Shaping a minibinder for a NifU family protein

The target is a SUF system NifU family protein from Chloroflexota, a member of a family involved in assembling iron-sulfur clusters.

Target sequence: MARDDLDELFGDDLILDHRRHPRNPEVIDGAAVKADGANPFCGDEVHLQLAIDEQGRVSDTGFQGVGCAINQASGSMLSEAVKGKTIEEIHDLRKLFDGLMQGRPPSEEEAADLGDLAAMTAVLAFPIRIKCALLPWATLEDGIAESRK

The starting design, a helical minibinder of 94 residues: SEKEEALEYLKDMLEIYFDLFGERARRILEAIAKSLSAEEIFLVLKFFKKPKDEAKMNKVLEKLLKGAEEGLNDKKARKFGRRVIALIERLEAQ

Predicted structure:
Amino acid sequence: MARDDLDELFGDDLILDHRRHPRNPEVIDGAAVKADGANPFCGDEVHLQLAIDEQGRVSDTGFQGVGCAINQASGSMLSEAVKGKTIEEIHDLRKLFDGLMQGRPPSEEEAADLGDLAAMTAVLAFPIRIKCALLPWATLEDGIAESRK
Amino acid sequence: SEKEEALEYLKDMLEIYFDLFGERARRILEAIAKSLSAEEIFLVLKFFKKPKDEAKMNKVLEKLLKGAEEGLNDKKARKFGRRVIALIERLEAQ
Repeated sequence: MARDDLDELFGDDLILDHRRHPRNPEVIDGAAVKADGANPFCGDEVHLQLAIDEQGRVSDTGFQGVGCAINQASGSMLSEAVKGKTIEEIHDLRKLFDGLMQGRPPSEEEAADLGDLAAMTAVLAFPIRIKCALLPWATLEDGIAESRK
Repeated sequence: SEKEEALEYLKDMLEIYFDLFGERARRILEAIAKSLSAEEIFLVLKFFKKPKDEAKMNKVLEKLLKGAEEGLNDKKARKFGRRVIALIERLEAQ
């Protein structure tokens, strides 16, 4: 059995893909937004950095996580989803994701905006695990607020 | 290794889709690591990936948990491994 067989078997599973192949793992030194968060109940940690260009858009991201597979997949998905967005657009995307995690089905346009994040509906089967999916977003919100001080 | 990679996929799958983590998951993974080859672990992964009724999935999960609780020497591990694979093959034939 080769690694290609595992990738083939699970290639359509976006949560596992992001967990096994995290995006944007490099730390960005000197990022405009630097956010660090933790969930003391499950031990999850989130470390996020956003580089912001002169037009106020996210030009690069960094995500490093410790903890459960759901937290790590969610942070990886977030790090891709926010690229090219303004802070206002990130806030709008978070509202969509919050609704998704409350069981609200997305419209076709909303699903396109969510991208890979739409796969996180699998977590709804285990409501206590929804907080693991939300931690990266809560962490980012706090970091954005801190950067405005 | 191929085996370590397969075990990591199984760990994540147990956590994400079966809410099995911590000590219980660790014991299952230890029992499987002692008992199954990389190829056999891949068969376990395929079994859980395919849609099937909950009773079949529970039968295999219960077998894994039982092996994890019993503590396995080499002889018991080989027997456990054969029984897990035989169960999967039987359930997939139904």

The site takes in the target's N-terminal stretch, as far as His21, along with the regions around Ala69 and Arg129. All structures and changes in affinity here are computer predictions, with no laboratory measurement behind them. Every replacement is made in the binder, and each variant is compared with the template, the best design up to that point.

1. Q: What happens when Asp19, in the loop after helix 1, changes to Gly? A: Predicted affinity stays about level. Asp19 packs against target Phe126 and forms a salt bridge with target Arg129, whereas Gly only grazes Phe126. Binder Glu15 also loses its bridge to that arginine, but binder Phe21 gains contact with it and with target Cys68, which may compensate. The template is unchanged.

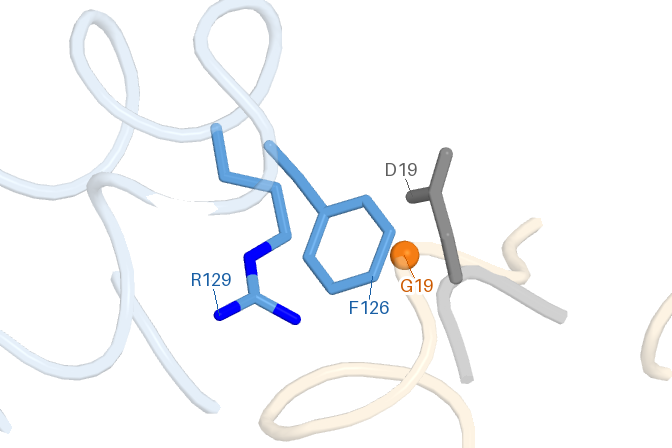
Asp19 to Gly beside target Phe126 and Arg129, with the old side chain gray, the new one orange and target residues blue, as in all close-ups. Dashes in these pictures mark polar contacts in a single prediction; the discussion ignores those that don't recur across predictions.

2. Q: How does the binder take Asp12 to Thr, Glu15 to Gln and Lys49 to Ala? A: Predicted affinity falls sharply, and the model cannot place the binder reliably. In the template, binder Asp12 pairs with target Arg19 and Arg20, Glu15 with target Arg129, and Lys49 with the target's own Asp12. Removing these complementary charges is a plausible cause, though their separate effects are unknown.

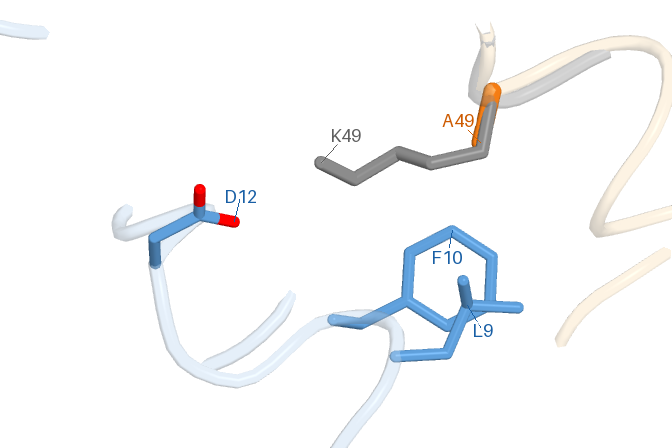
Lys49 to Ala near target Leu9, Phe10 and Asp12, with the variant laid onto the earlier design's pose.

3. Q: What about Tyr9 to Asn in helix 1? A: The result is a large fall in predicted affinity, with no dependable pose. Tyr9 lies against target Leu6, Phe10 and Arg20 and hydrogen bonds to target Asp7. Asn can hydrogen bond too, but it probably lacks the reach and broad ring needed to cover this patch.

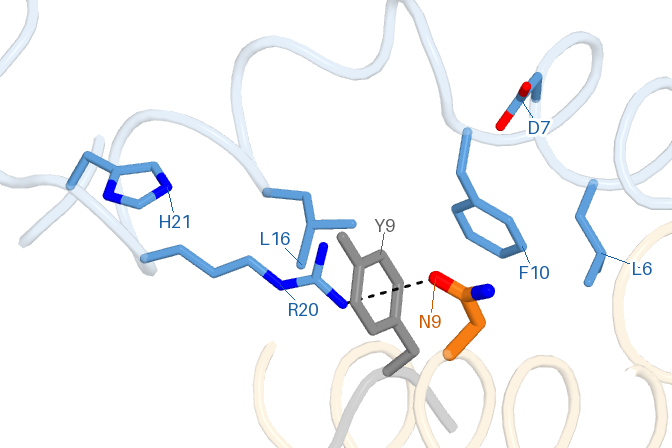
Tyr9 to Asn among target Leu6, Asp7, Phe10 and Arg20.

4. Q: What does Ala38 to Phe do in helix 3? A: It makes little difference to predicted affinity. Ala only brushes target Met1, while the ring reaches target Ala2 and Leu6. Meanwhile binder Glu2 and Phe42 lose their packing on Met1, so contacts may simply be traded. The starting design remains the template.

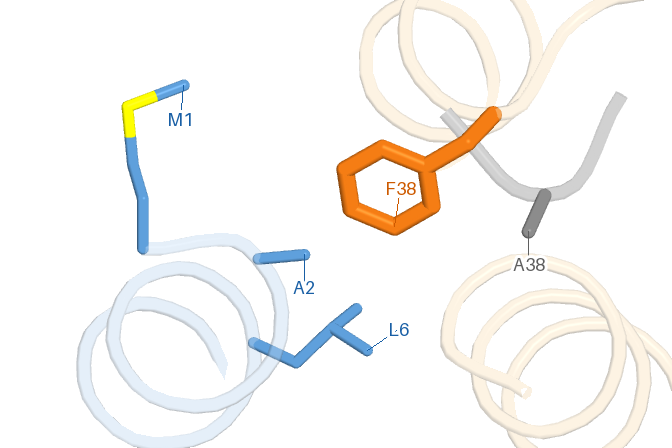
Ala38 to Phe near target Met1, Ala2 and Leu6.

5. Q: And Glu8 to Lys, in helix 1? A: Predicted affinity falls. Glu8 forms a salt bridge with target Arg20, which Lys hardly contacts, and binder Tyr9 loses its hydrogen bond to target Asp7. A positive side chain is probably unwelcome so near the target's Arg19 and Arg20.

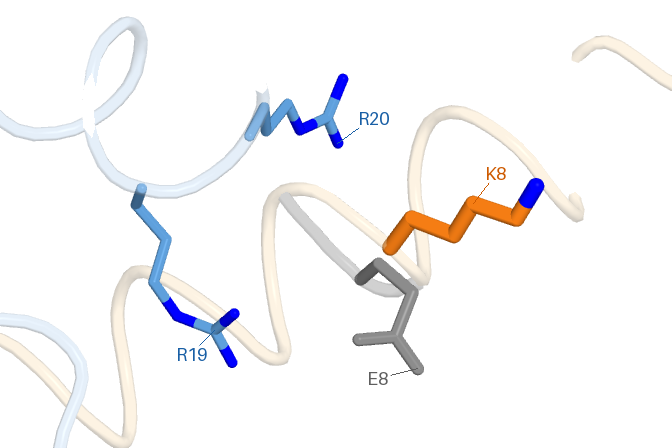
Glu8 to Lys beside target Arg19 and Arg20.

6. Q: What comes of combining Glu2 to Asp, Met13 to Tyr and Asp19 to Gly? A: Predicted affinity rises, and this variant becomes the template. The shorter Asp2 loosens contact with target Met1 and Ala2. Tyr13 packs on target Phe10 as Met did, now offering ring against ring. Gly19 again gives up the bridge to target Arg129, which binder Phe21 comes to touch. Gly19 alone was neutral, hinting that the other replacements matter, but neither is tested alone.

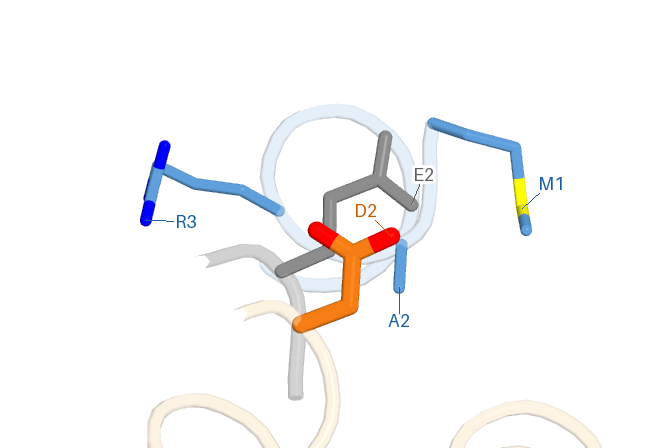
Glu2 to Asp next to target Met1, Ala2 and Arg3.

7. Q: How do Phe21 to Pro and Lys49 to Glu fare together? A: The pair makes predicted affinity fall. In the binder's loop, Phe21 rests on target Cys68 and Arg129, while Pro keeps just a faint touch on Arg129. In helix 3, Glu49 still packs on target Leu9 and Phe10 but loses the salt bridge to target Asp12, whose charge it now shares. Either loss could be responsible.

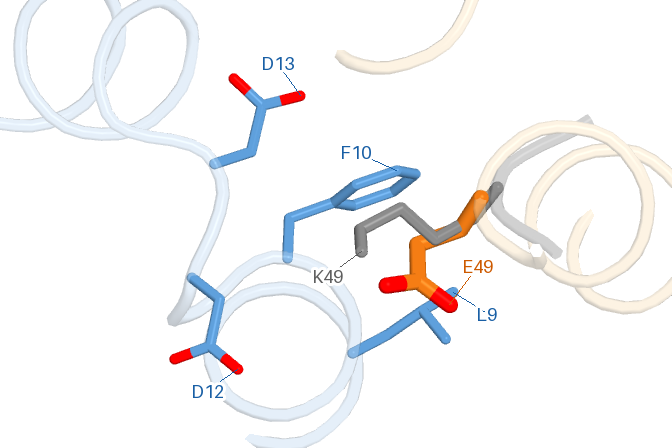
Lys49 to Glu near target Leu9, Phe10, Asp12 and Asp13.

8. Q: What if Ala38 to Phe is paired with Lys50 to Leu? A: There is a rise in predicted affinity, and both replacements join the template. Phe38 reaches target Ala2, where Ala had no lasting contact. Position 50, in the loop after helix 3, stays clear of the target as either Lys or Leu. Since Phe38 alone was neutral on the starting design, the contacts do not readily explain the gain.

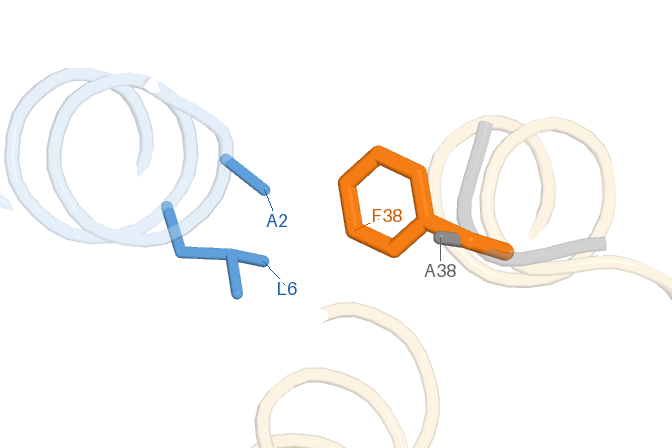
Ala38 to Phe near target Ala2 and Leu6.

9. Q: What follows from Ala6 to Asn, Phe21 to Trp and Phe42 to Met? A: Predicted affinity falls a long way. Asn6 brings a polar group against the hydrophobic target Leu6. Trp21, despite its size, only skims target Arg129, where Phe packed. Met42 keeps target Asp5 and Leu6 but loses Leu9. Each could hurt, and the blame cannot be divided.

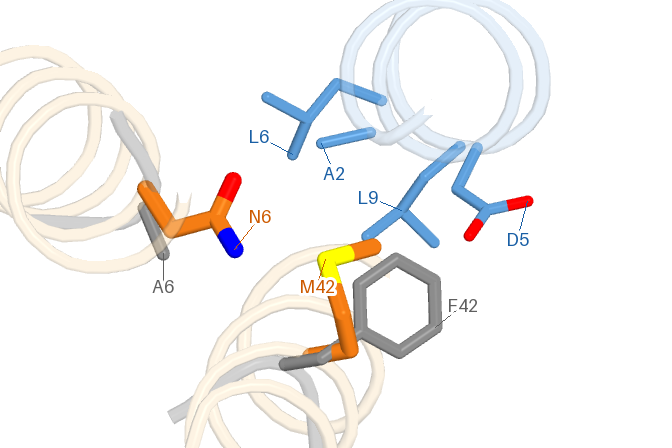
Phe42 to Met and Ala6 to Asn around target Asp5, Leu6 and Leu9.

10. Q: How does Glu8 to Asp compare with the template? A: Predicted affinity holds steady, and the template keeps Glu. The shorter acid loses the salt bridge to target Arg20 at no apparent cost. This suggests that the trouble with Lys here was its positive charge more than the missing bridge.

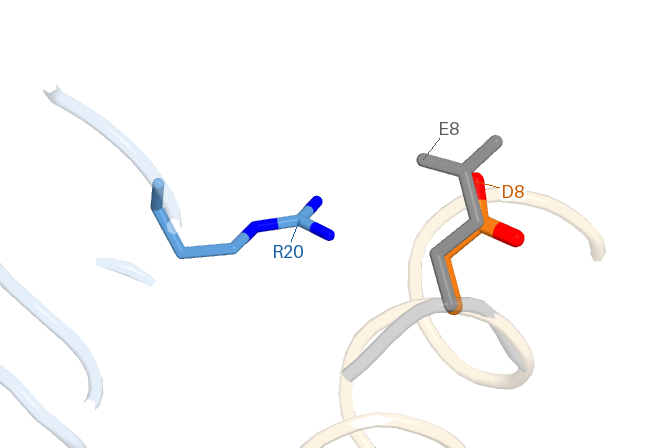
Glu8 to Asp beside target Arg20.

11. Q: What is the effect of Asp12 to Trp, Glu15 to Met and Phe21 to Gln? A: A steep fall in predicted affinity leaves the pose uncertain. In the template, binder Asp12 sits against target Leu16 and Ala69 while bridging Arg19 and Arg20, a spot that seems ill suited to a bulky, uncharged ring. Met15 cannot offer the carboxylate that hydrogen bonds to the backbone of target Ala69, and Gln21 has no ring to lay on target Arg129. All may contribute.

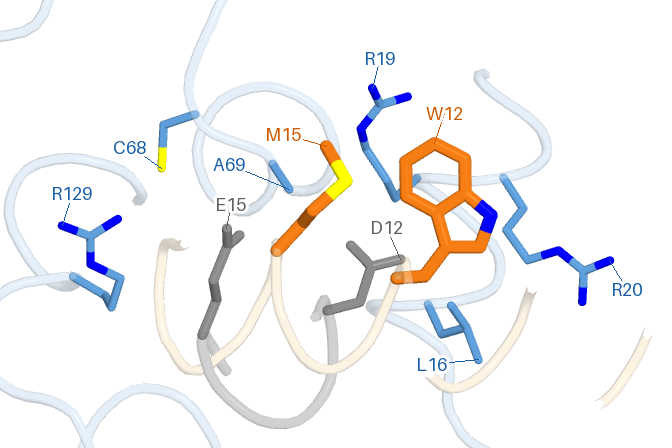
Asp12 to Trp and Glu15 to Met near target Leu16, Arg19, Arg20 and Ala69.

12. Q: What happens with Leu45 to Val in helix 3? A: Predicted affinity falls heavily. Both side chains touch target Phe10, so the contacts alone do not account for it. Val is shorter and less at home in a helix, and it may fit the ring less snugly or unsettle the binder itself.

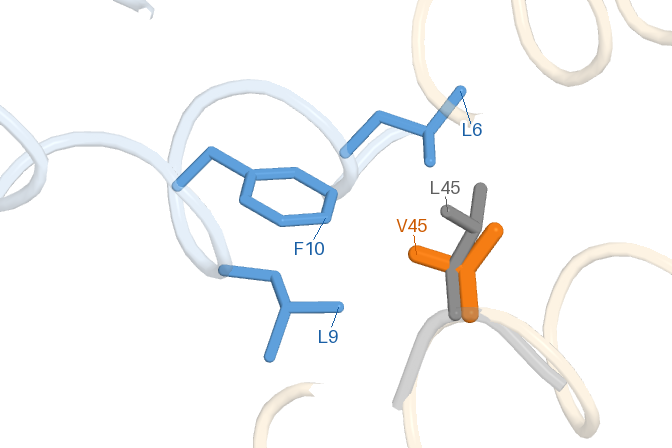
Leu45 to Val near target Leu6, Leu9 and Phe10.

13. Q: How does helix 1 respond to Glu5 to Asp, Asp12 to Glu and Ile16 to Phe? A: The predicted affinity falls far, and no trustworthy pose emerges. In the template, binder Glu5 touches target Leu6 and bridges to Arg20, binder Asp12 pairs with target Arg19 and Arg20, and Ile16 nestles among target Ile15, Leu16 and Ala69. Every charge is preserved, so the likely problem is shape: an acid of unsuitable length, or a ring too large for the space.

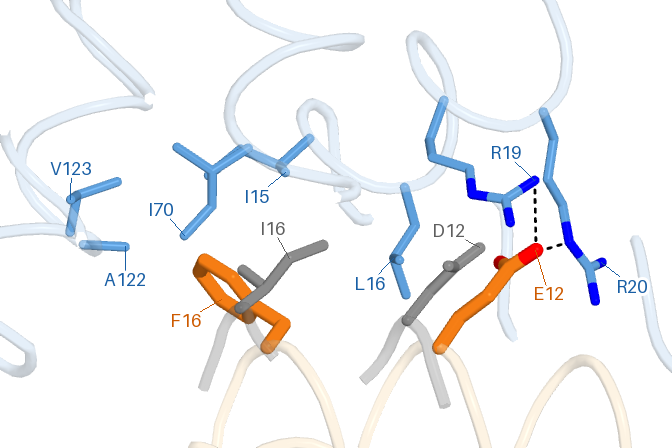
Ile16 to Phe and Asp12 to Glu near target Ile15, Leu16, Arg19 and Arg20.

14. Q: What does Gly22 to Pro do at the start of helix 2? A: With this single replacement, predicted affinity rises and the template is updated. Gly made no lasting contact, but Pro packs on target Cys68. The backbones of binder Gly19 and Leu20 also gain hydrogen bonds to target Arg129. Proline suits the first turn of a helix, and its rigidity may hold the preceding loop in position. The gain comes even though binder Glu5 loses its bridge to target Arg20.

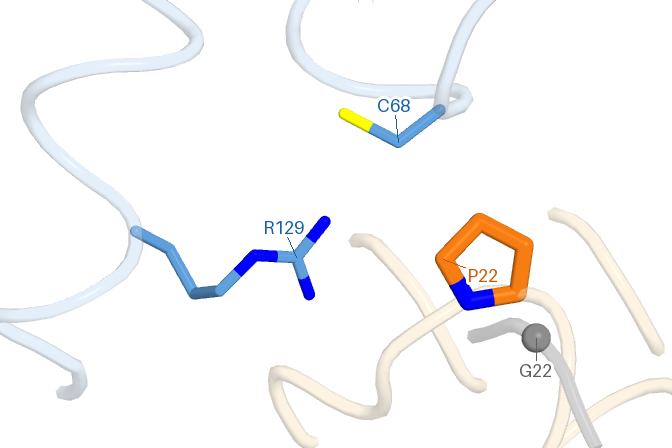
Gly22 to Pro near target Cys68 and Arg129, with the old binder laid onto the new pose.

15. Q: Where do Glu15 to Leu and Phe21 to Tyr lead? A: They bring a major fall in predicted affinity, without a credible pose. Leu cannot reproduce the hydrogen bond from Glu15 to the backbone of target Ala69. Tyr adds a hydroxyl to a ring that packs on target Ile128 and Arg129, perhaps crowding it. Either could be the cause.

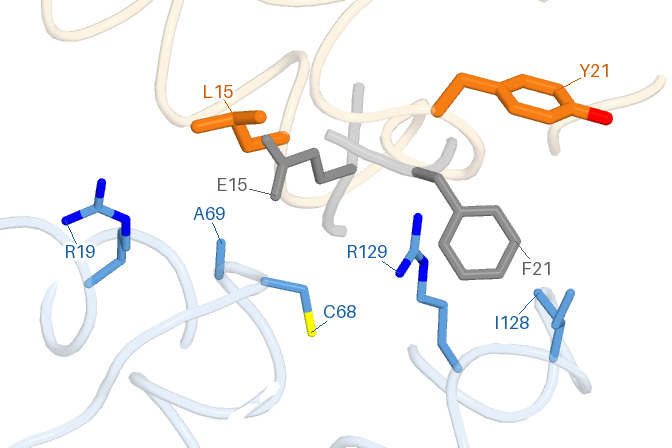
Phe21 to Tyr and Glu15 to Leu near target Ala69, Ile128 and Arg129.

16. Q: What about Phe42 to Tyr in helix 3? A: Predicted affinity is essentially unchanged. Both rings pack on target Asp5, Leu6 and Leu9, so the hydroxyl seems to be accommodated without adding anything. The template retains Phe.

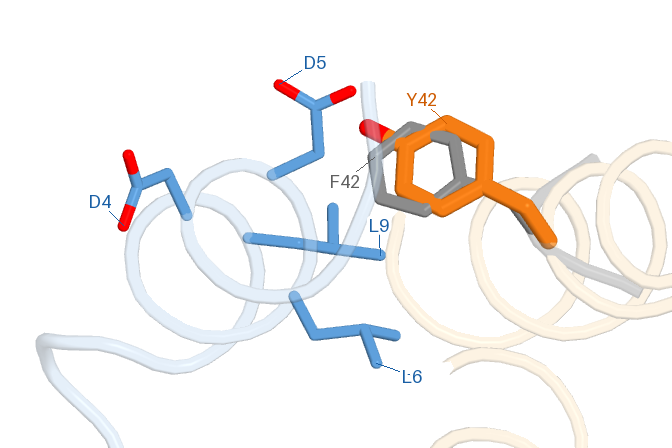
Phe42 to Tyr beside target Asp5, Leu6 and Leu9.

17. Q: And if Phe42 to Tyr comes with Glu5 to Arg and Leu20 to Glu? A: Predicted affinity falls markedly. Tyr42 keeps its contacts and was neutral alone, which points to the other replacements. Arg5 still touches target Leu6 and removes a like-charge pairing with target Asp7. Glu20 packs on target Phe126, but its backbone no longer hydrogen bonds to target Arg129, and binder Phe21 loses that arginine too. A disturbed loop is a reasonable suspect, though Arg5 is not cleared.

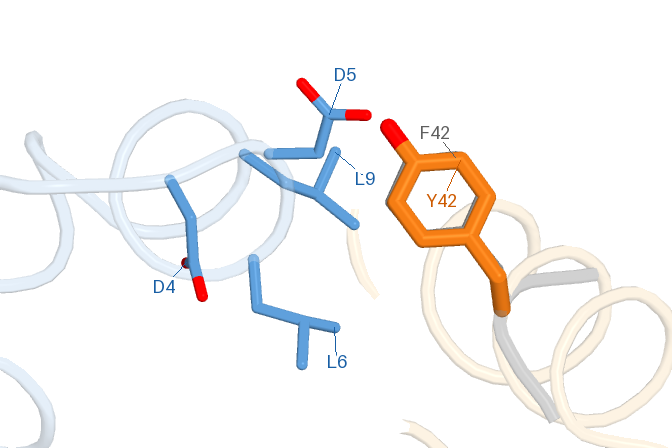
Phe42 to Tyr near target Asp4, Asp5, Leu6 and Leu9.

18. Q: What results from Tyr13 to Met and Gly19 to Asp, both returns to the starting residues? A: Predicted affinity takes a large fall, and the binder has no convincing pose. Met removes the ring that meets target Phe10. Gly19 hydrogen bonds to target Arg129 through its backbone, possibly in a shape that Asp adopts less easily. Asp and Gly were interchangeable in the starting design, so any need for Gly would depend on the later replacements.

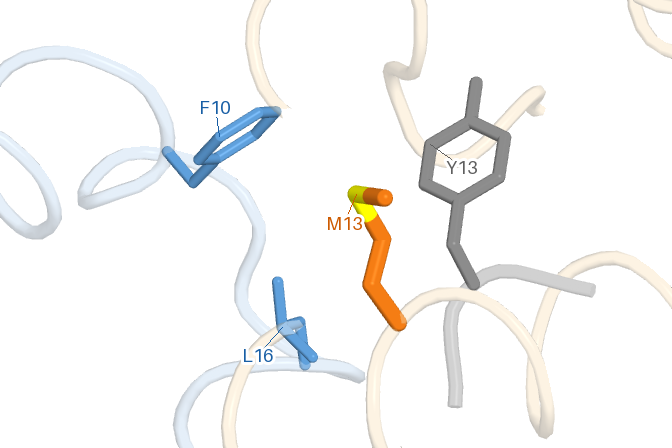
Tyr13 to Met near target Phe10 and Leu16.

The best design overall is variant 14, with a confidently modelled interface and predicted affinity far above the start. It carries Glu2 to Asp, Met13 to Tyr, Asp19 to Gly, Gly22 to Pro, Ala38 to Phe and Lys50 to Leu.

Final sequence: SDKEEALEYLKDYLEIYFGLFPERARRILEAIAKSLSFEEIFLVLKFFKLPKDEAKMNKVLEKLLKGAEEGLNDKKARKFGRRVIALIERLEAQ

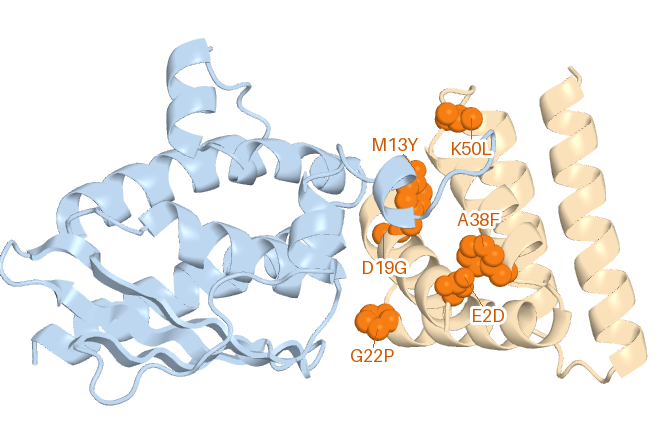
The final complex, with the target pale blue, the binder pale orange and side chains that differ from the start as orange spheres.

So what does this target want? Over its Leu6, Leu9 and Phe10, the predictions favor substantial aromatic and hydrophobic side chains: Tyr9 and Leu45 most clearly, with Tyr13 alongside and either Phe or Tyr at binder position 42. The best design also sets Ile16 against target Ile15, Leu16 and Ala69.

Around that core, the predictions favor binder Asp12 facing target Arg19 and Arg20, either acid at position 8, Glu15 at the backbone of target Ala69, and Lys49 opposite target Asp12. Near target Cys68 and Arg129, they favor Pro22 following a loop with Gly19, Leu20 and Phe21, which meets the arginine through backbone hydrogen bonds and ring packing.

The predictions argue against shrinking Tyr9 or Leu45 and against a positive charge at position 8. Every variant that alters binder Asp12, Glu15, Ile16, Leu20, Phe21 or Lys49 also has lower predicted affinity, although those replacements always come in combination, so the case for each is less certain.